The starting design was a 68-residue minibinder against RimM, a bacterial ribosome maturation factor.

Target sequence: MTATSPYLELGYVARAHGLRGEVAIRALDPASETLDTVDRIWVRTRAGVEREMRLEALRPTPKEDIVVLEGVESRNDAEALVGAKVFVFREDLEPPAEGEFFQGDLVGLDAVDANGNALGRVEEIWTTGEVPNLVIRASGREELVVPFADEFVPTVDLEARRIVIHPPEYVEAGRKGAESGGGPEDAE

Starting binder: MKKKPFKIKKFTFEDLYIFFKKITLEEFEKRLYEAEKAYEKDPTPENRAKLKSMLIFYAWFKSKEEAR

Predicted starting complex, target first:
């Protein structure tokens, strides 16, 4: 039921660009450089029409990629695509190496501890440090930040859409909590 | 602002050891201090997550230094 999709959602067509059929594609993940690496995309229009489209050219800007799509030659053609979802074919990407994952496969995983108790859901991934971190949230709980490393994440099960977490002991900023411990007062 | 990679690797213990061998505890403490100040100045979710991650790794790093 939760089988891996043949597509990875990348972004959407934000607007027509210029008069010759270029489109601006805005990535849902603004750090993505994936469009530079593929020669085709899968497009789902607002009307639900889905089709493969070849990339003829790409020019990045700070906010968007300006893209020439085969067969999209006028502003009217481009405007018909505004709001379309843009996907890449999973098979067109280098498969992840052992221990490597597409970020899009990790966001949305149900997080559990070693006993199967729910910890929340992976909502964000922060890669600004030296080690990626998963941000796991559950309603009514403080977010759990987990370094994406074997000591803290023994298992990733993409088929089950589940991730096993060894939660690190949370400490307050300034490290005082490690010695005093989280008392009953932190149970909120 | 750095671009976010499409694929990420789960770090092995060996990866962490190699990384932390290249950095002194003093340098790590400097980076931790900078993360604390960044969060105090601008409490975004990103800065909060970075600080929390660095606190976790600081504790981990110290435990490995003392055991080795």
């Amino acid at each position: 039921m939760t089988a891996t999709s043949p597509y990875l959602e990348l972004g959407y067509v934000a607007r027509a660009h210029g008069l010759r059929g270029e489109v601006a594609i805005r990535a849902l993940d603004p750090a993505s450089e994936t469009l530079d690496t593929v020669d085709r995309i899968w497009v789902r229009t607002r009307a639900g029409v889905e089709r493969e489209m070849r990339l003829e050219a790409l020019r990045p800007t700070p906010k968007e990629d300006i893209v020439v799509l085969e067969g999209v030659e006028s502003r009217n053609d481009a405007e018909a695509l505004v709001g379309a979802k843009v996907f890449v074919f999973r098979e067109d990407l280098e498969p992840p190496a052992e221990g490597e994952f597409f970020q899009g496969d990790l966001v949305g995983l149900d997080a559990v501890d070693a006993n199967g108790n729910a910890l929340g859901r992976v909502e964000e991934i922060w890669t600004t440090g030296e080690v990626p971190n998963l941000v796991i949230r559950a309603s009514g709980r403080e977010e759990l930040v987990v370094p994406f490393a074997d000591e803290f994440v023994p298992t990733v099960d993409l088929e089950a859409r589940r991730i096993v977490i060894h939660p690190p002991e949370y400490v307050e900023a300034g490290r005082k909590g490690a010695e005093s411990g989280g008392g009953p007062e932190d149970a909120e | 602002m750095k671009k976010k990679p499409f694929k990420i690797k789960k770090f092995t213990f060996e990866d962490l050891y190699i990384f932390f061998k290249k950095i002194t505890l003093e340098e790590f403490e400097k980076r931790l201090y900078e993360a604390e100040k960044a969060y105090e100045k601008d409490p975004t979710p990103e800065n909060r997550a970075k600080l929390k991650s660095m606190l976790i790794f600081y504790a981990w790093f110290k435990s490995k230094e003392e055991a080795r």

The binder's short strand paired with the target strand around F101, and the following loop lay along target F148 to D150. Its third helix covered target W126, N133, V145 and P147. Nothing was tested at the bench: all structures and effects on binding were computed.

## Design 1: K4L+F19M+E36Q+R48A

Binder K4 touched target D29, A31 and I125, binder F19 met target E130, and binder R48 formed a salt bridge with target E143. Scored against the parent sequence, the best design so far, this variant was predicted to bind equivalently and was set aside. Binder L4 only grazed the target, M19 moved to target V131, and A48 lost its partner, suggesting that the original contacts were dispensable here.

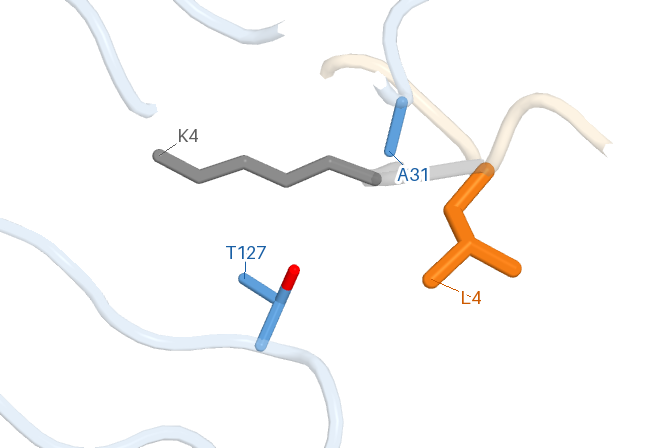
K4L near target A31 and T127, with the old binder overlaid on the new pose (old side chain gray, new orange, target blue). Each close-up shows one of several predicted models, with close polar atoms joined by dashes; some don't hold up in repeat predictions, and the text doesn't count them.

## Design 2: K10E+E36N

Binder K10, just past the strand, paired with target D150, while binder E36 had no steady partner. The modelled interface bound no differently, and the parent sequence stayed. Binder E10 lost the salt bridge but hydrogen-bonded to the backbones of target G99 and D150, which may explain why charge reversal was tolerated.

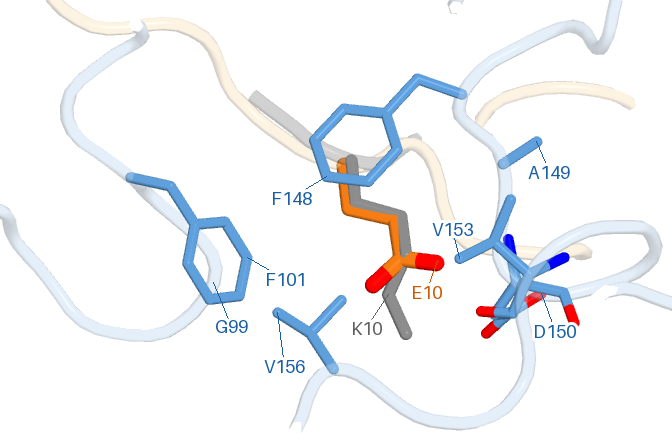
K10E beside target G99, F148 and D150.

## Design 3: K4M+K7R+F11P

Binder K4 lay by target D29, binder K7 ran along target E100 to F102, and binder F11 made backbone bonds with target F148 and D150. After these mutations, the binder was expected to bind as before, so none was kept. Binder R7 gained a salt bridge to target E100, perhaps offsetting the bond to target F148 that proline, lacking an amide hydrogen, gave up.

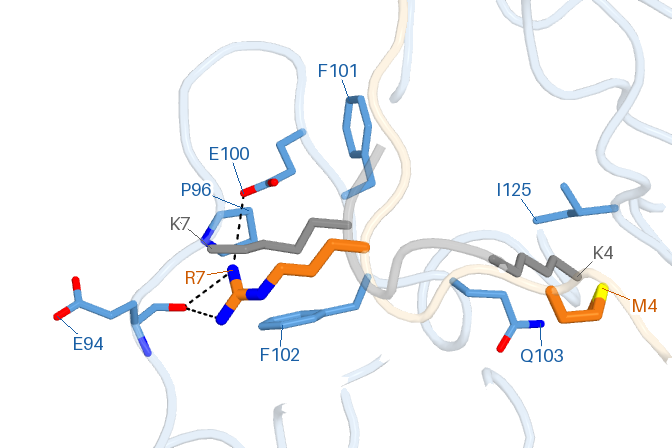
K7R and K4M with target E100, F102, Q103 and I125.

## Design 4: K2Q+F6L+K7R+I56V

Binder K2 was free, F6 nestled among target L8, L10, L93 and F102, and binder K7 and I56 touched target E100 and P147, respectively. Predicted binding was better than the parent's, and this became the parent sequence. Binder Q2 reached target W126 and T127, and binder R7 paired with target E100, while the smaller L6 and V56 retained hydrophobic contacts. The added polar bonds may have helped, although K7R had also appeared in design 3 without a net gain.

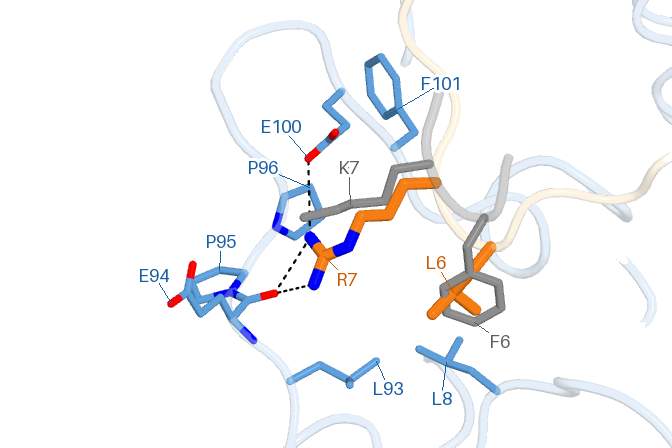
F6L and K7R near target L8, L93 and E100.

## Design 5: K4D+K64Q

Binder K4 now shared a backbone bond with target L28, and binder K64, late in helix 3, paired with target E151. This interface was computed to bind worse, and both mutations were dropped. Binder D4 turned to target T34, the salt bridge vanished, and binder Q2 let go of target W126. Either a displaced N-terminus or the lost charge pair could account for the decline.

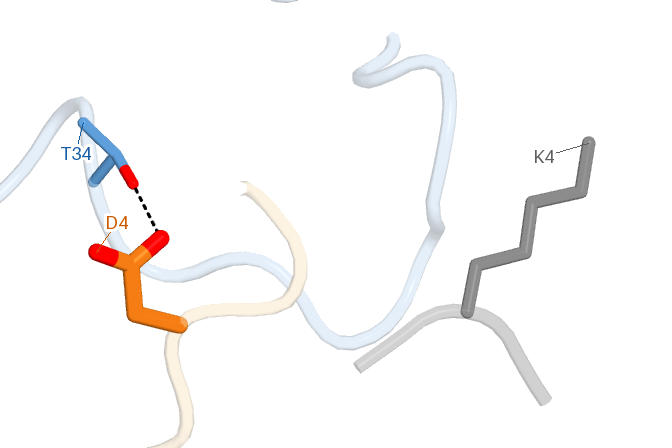
K4D near target T34, with the old binder overlaid on the new pose.

## Design 6: R7Q+F11M

Binder R7 paired with target E100, and binder F11 rested against target V131, P132 and A149. After R7Q+F11M, predicted binding was about unchanged, and the parent was retained. The pose differed, however: binder M11 now bonded to the backbone of target F101, formerly the role of binder I8. The tie therefore said little about these mutations in the original arrangement.

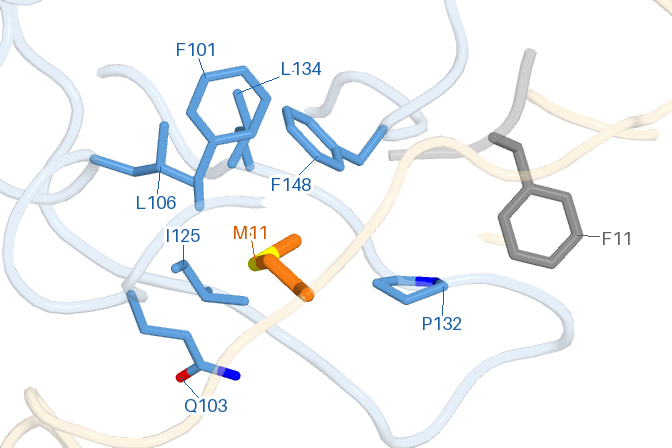
F11M near target F101, L106 and F148, with the old binder overlaid on the new pose.

## Design 7: K3D+Y39K+L55Q

Binder K3 skimmed target L28 to P30, binder Y39 had no steady contact, and L55 in helix 3 leaned on target Y170. Against the parent, modelled binding was judged better, and all three mutations were carried forward. Binder Q55 added target V171, and binder L32 and K52 met target A173 and Y170, respectively. Broader contact with the target's tail may have outweighed placing binder D3 near the like-charged target D29.

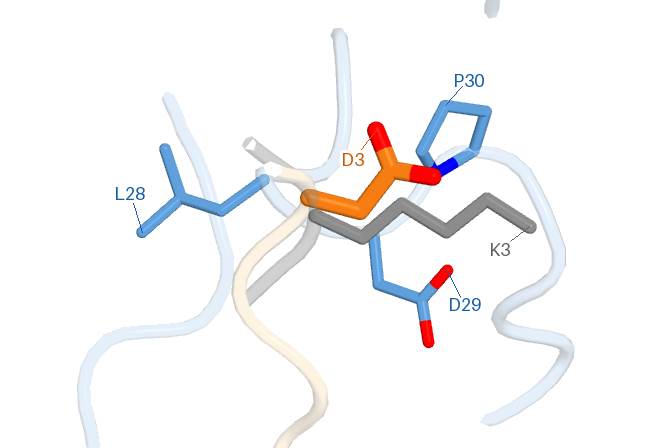
K3D beside target L28, D29 and P30.

## Design 8: I8Q+P45M

On the strand, binder I8 touched target L106, I125, P132 and F148, whereas binder P45, early in helix 3, hardly reached target E143. The new interface was predicted to bind better, making this the parent sequence. Binder Q8 kept the strand pairing and hydrogen-bonded to target Q103, while binder M45 settled on target W126 and V135. Methionine's long nonpolar side chain plausibly suited that patch, though neither mutation was tested alone.

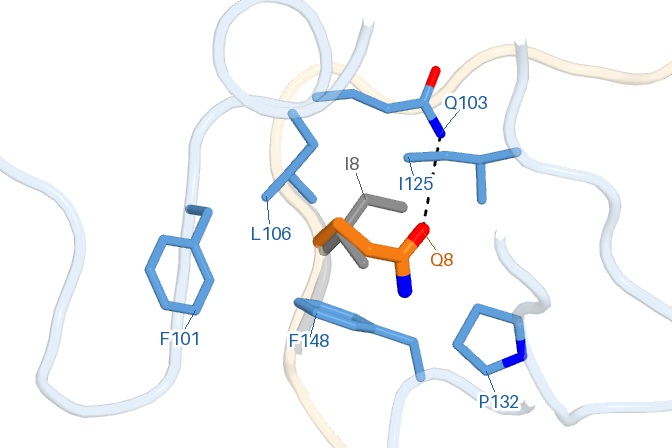
I8Q among target F101, Q103, L106 and F148.

## Design 9: L6G+K10L+E29D

Binder L6 contacted target L8, T34 and F102, binder K10 paired with target D150, and binder E29 was unengaged. After these mutations, the binder was expected to bind more loosely, so they were discarded. Binder G6 kept only its backbone bond, L10 lost the salt bridge, and D29 reached target A173. Since design 2 had tolerated losing that bridge, the emptied hydrophobic site seemed the likelier cause.

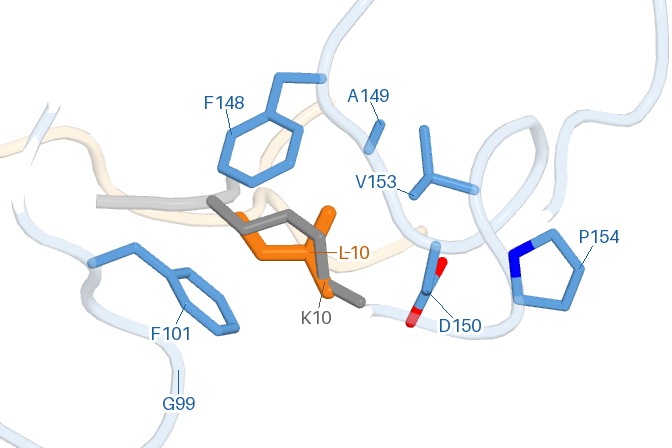
K10L near target F148, D150 and V153.

## Design 10: E46V+S53H

In helix 3, binder E46 lay against target W126, and binder S53 hydrogen-bonded to target T128 and N133. Predicted binding was far worse than that of the parent, which stood. No reliable pose emerged from which to read contacts. Histidine may have been too bulky for serine's polar niche, but E46V could also have contributed.

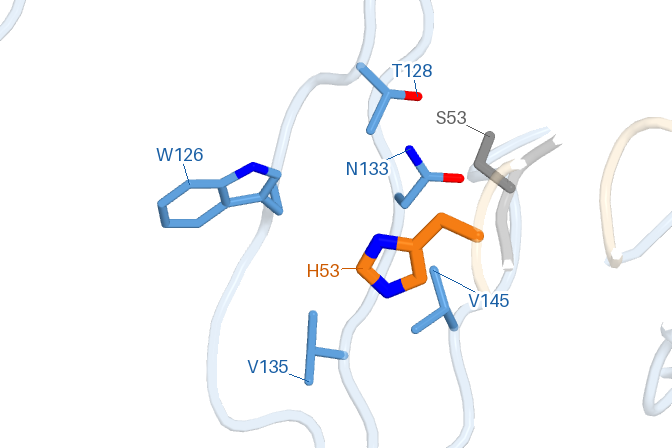
S53H near target T128 and N133, with the variant placed on the parent's pose.

## Design 11: Q2E+F11P+A59G

Binder Q2 held target W126 and T127, binder F11 covered target V131 and P132, and binder A59 touched target V171. The modelled interface bound worse, and the variant was dropped. All those contacts faded or disappeared. F11P had been tolerated in design 3, so the cost may have come from accumulated losses, or from glycine destabilizing helix 3.

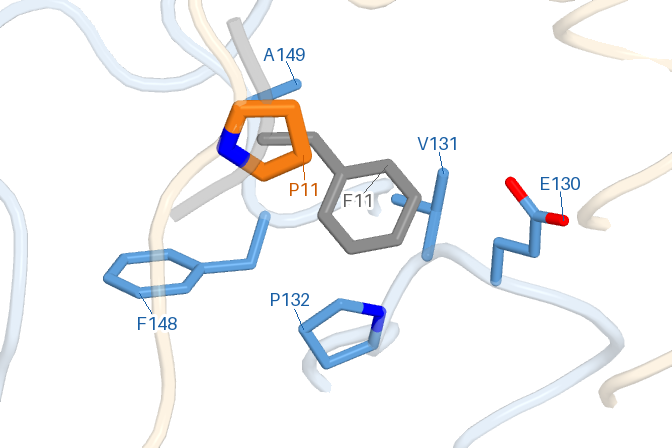
F11P beside target V131, P132, F148 and A149.

## Design 12: E46K+K52E

Binder E46 rested on target W126, while binder K52 formed a salt bridge with target E142 and bonded to the backbone of target E143. After both charge reversals, the binder was predicted to bind far more loosely, and neither was kept. Binder K46 left the tryptophan, and E52 retained only target Y170. Glutamate was probably repelled by the acidic target loop, although its effect was not isolated.

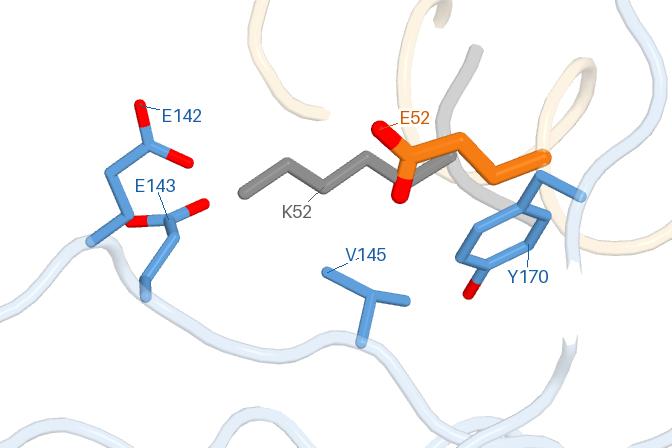
K52E with target E142, E143, V145 and Y170.

## Design 13: Y33F+R48Y+S53H+Y58W

Binder Y33 brushed the target's tail and Y58 lay along it, while binder R48 and S53 bonded to target E143 and N133, respectively. Compared with the parent, computed binding was far worse, and the variant was rejected. Its placement was too uncertain to interpret. S53H was shared with design 10, strengthening the suspicion of crowding without proving it.

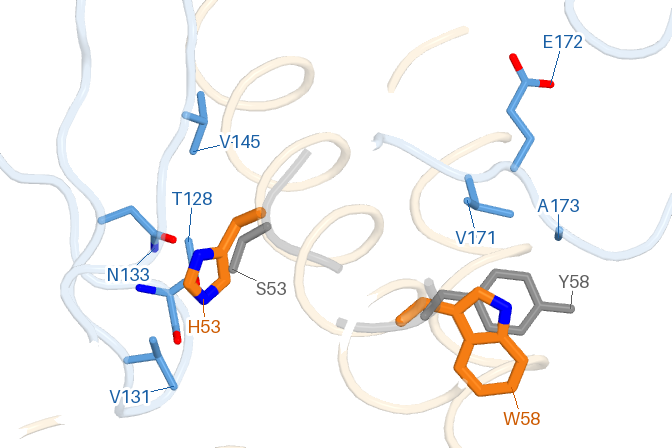
S53H and Y58W near target N133 and V171 to A173, with the variant placed on the parent's pose.

## Design 14: K9Q+E29D+A59G

Binder K9, on the strand, made only glancing contacts, E29 had no steady one, and A59 met target V171. This interface was predicted to bind far worse, leaving the parent in place. The pose shifted: binder Q9 made the backbone bonds to target F148 and D150 that binder F11 had made in the parent, and binder Q2 lost target W126. A slipped strand register may have been responsible.

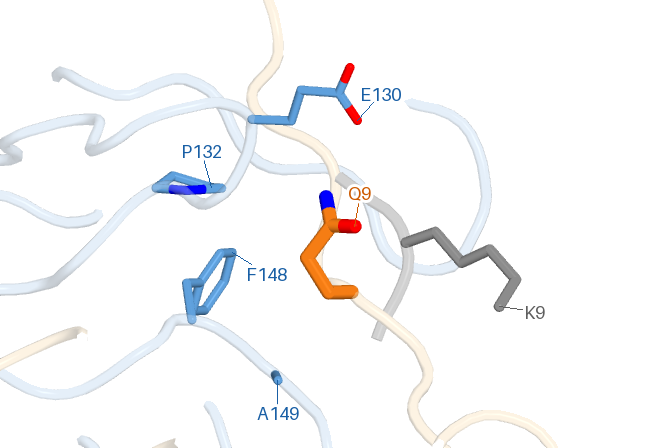
K9Q near target P132, F148 and A149, with the old binder overlaid on the new pose.

## Design 15: R7W+K9M+M45W+E46Q

Binder R7 bonded to target E94 and E100, binder K9 was barely engaged, and binder M45 and E46 both touched target W126. After these mutations, expected binding was much weaker, and none was retained. Binder W7 kept only target F102, and binder W45 traded target V135 for E124. Losing arginine's polar bonds while accommodating bulky rings probably hurt the fit.

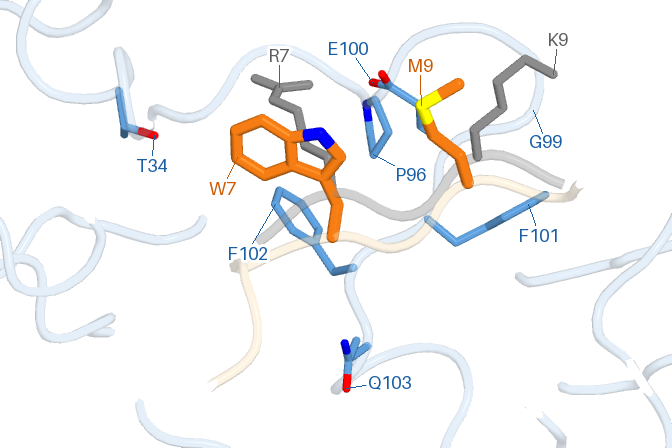
R7W and K9M along target G99 to Q103.

## Design 16: R7H+E29D+R48E

Binder R7 and R48 formed salt bridges with target E100 and E143, respectively, and binder E29 had no steady partner. Predicted binding was judged far worse than the parent's, so the parent remained. There was no dependable pose to explain this. Removing positive charge opposite acidic target residues was one possible cause, though every design carrying E29D had also fared poorly.

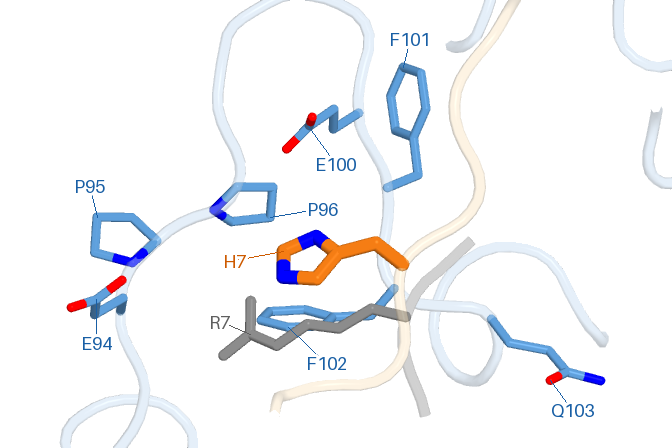
R7H near target E94, E100 and F102.

## Design 17: A49V+S63K

In helix 3, binder A49 touched only target W126, and binder S63 made no steady contact. The modelled interface bound better, and this became the parent sequence. Binder V49 reached target W126, T128, N133 and V145, while binder K63 stayed free. Valine probably filled space that alanine had left empty, although a longer-range benefit from lysine's charge could not be excluded.

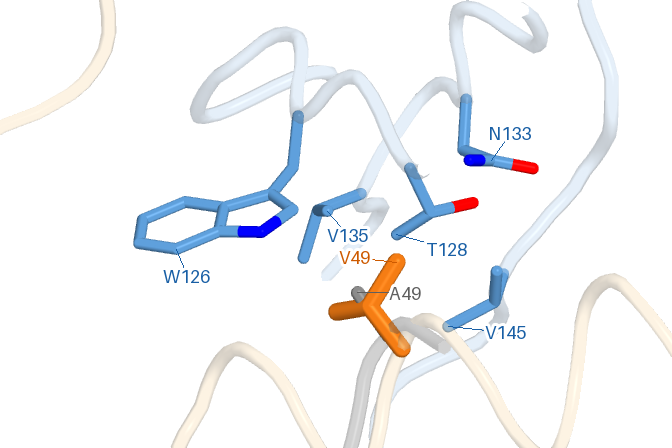
A49V among target W126, T128, N133 and V145.

## Design 18: Q8V+L32V

Binder Q8 hydrogen-bonded to target Q103 and touched target L106, I125 and F148, while binder L32 met target A173. After Q8V+L32V, the binder was predicted to bind as before, and the parent was kept. Binder V8 lost the side-chain bond but preserved backbone pairing with target F101, and binder V32 held its contact. The pairing may thus have mattered more than glutamine itself.

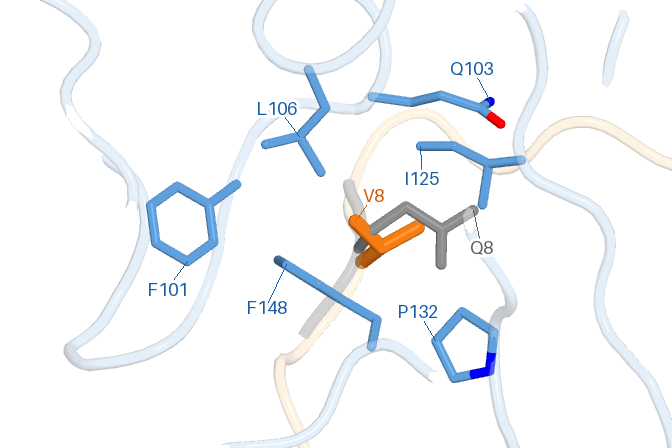
Q8V beside target F101, Q103 and F148.

## The resulting binder

Design 17 was the best overall, with far better predicted binding than the start and a confidently modelled interface. It carried K2Q+K3D+F6L+K7R+I8Q+Y39K+P45M+A49V+L55Q+I56V+S63K.

Final binder: MQDKPLRQKKFTFEDLYIFFKKITLEEFEKRLYEAEKAKEKDPTMENRVKLKSMQVFYAWFKKKEEAR

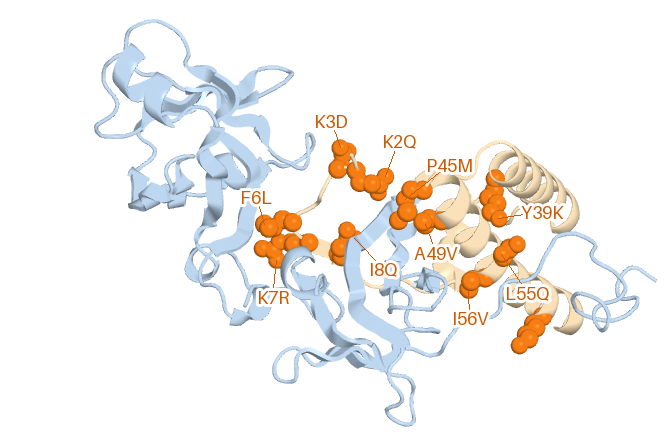
The final complex, with the target pale blue, the binder pale orange and side chains that differ from the start as orange spheres.

The predictions favored a binder whose residues 6 to 11 made backbone bonds with target G99, F101, Q103, F148 and D150. Along that stretch they favored a hydrophobic side chain at binder position 6 and arginine at 7, facing target E100, while binder positions 8 and 10 were more permissive. On helix 3, they favored methionine at 45 and valine at 49 against target W126, lysine at 52 beside the acidic target loop, a small hydrogen-bonding residue at 53 against target N133, and a compact hydrophobe at 56 against target P147 and F152. Binder Q55, Y58 and A59 covered the target's tail.

They disfavored designs with glycine at binder position 6 or 59, aromatic rings at 7, histidine at 53, or glutamate at 48 or 52. Because mutations always came in groups, each of these preferences remained an inference.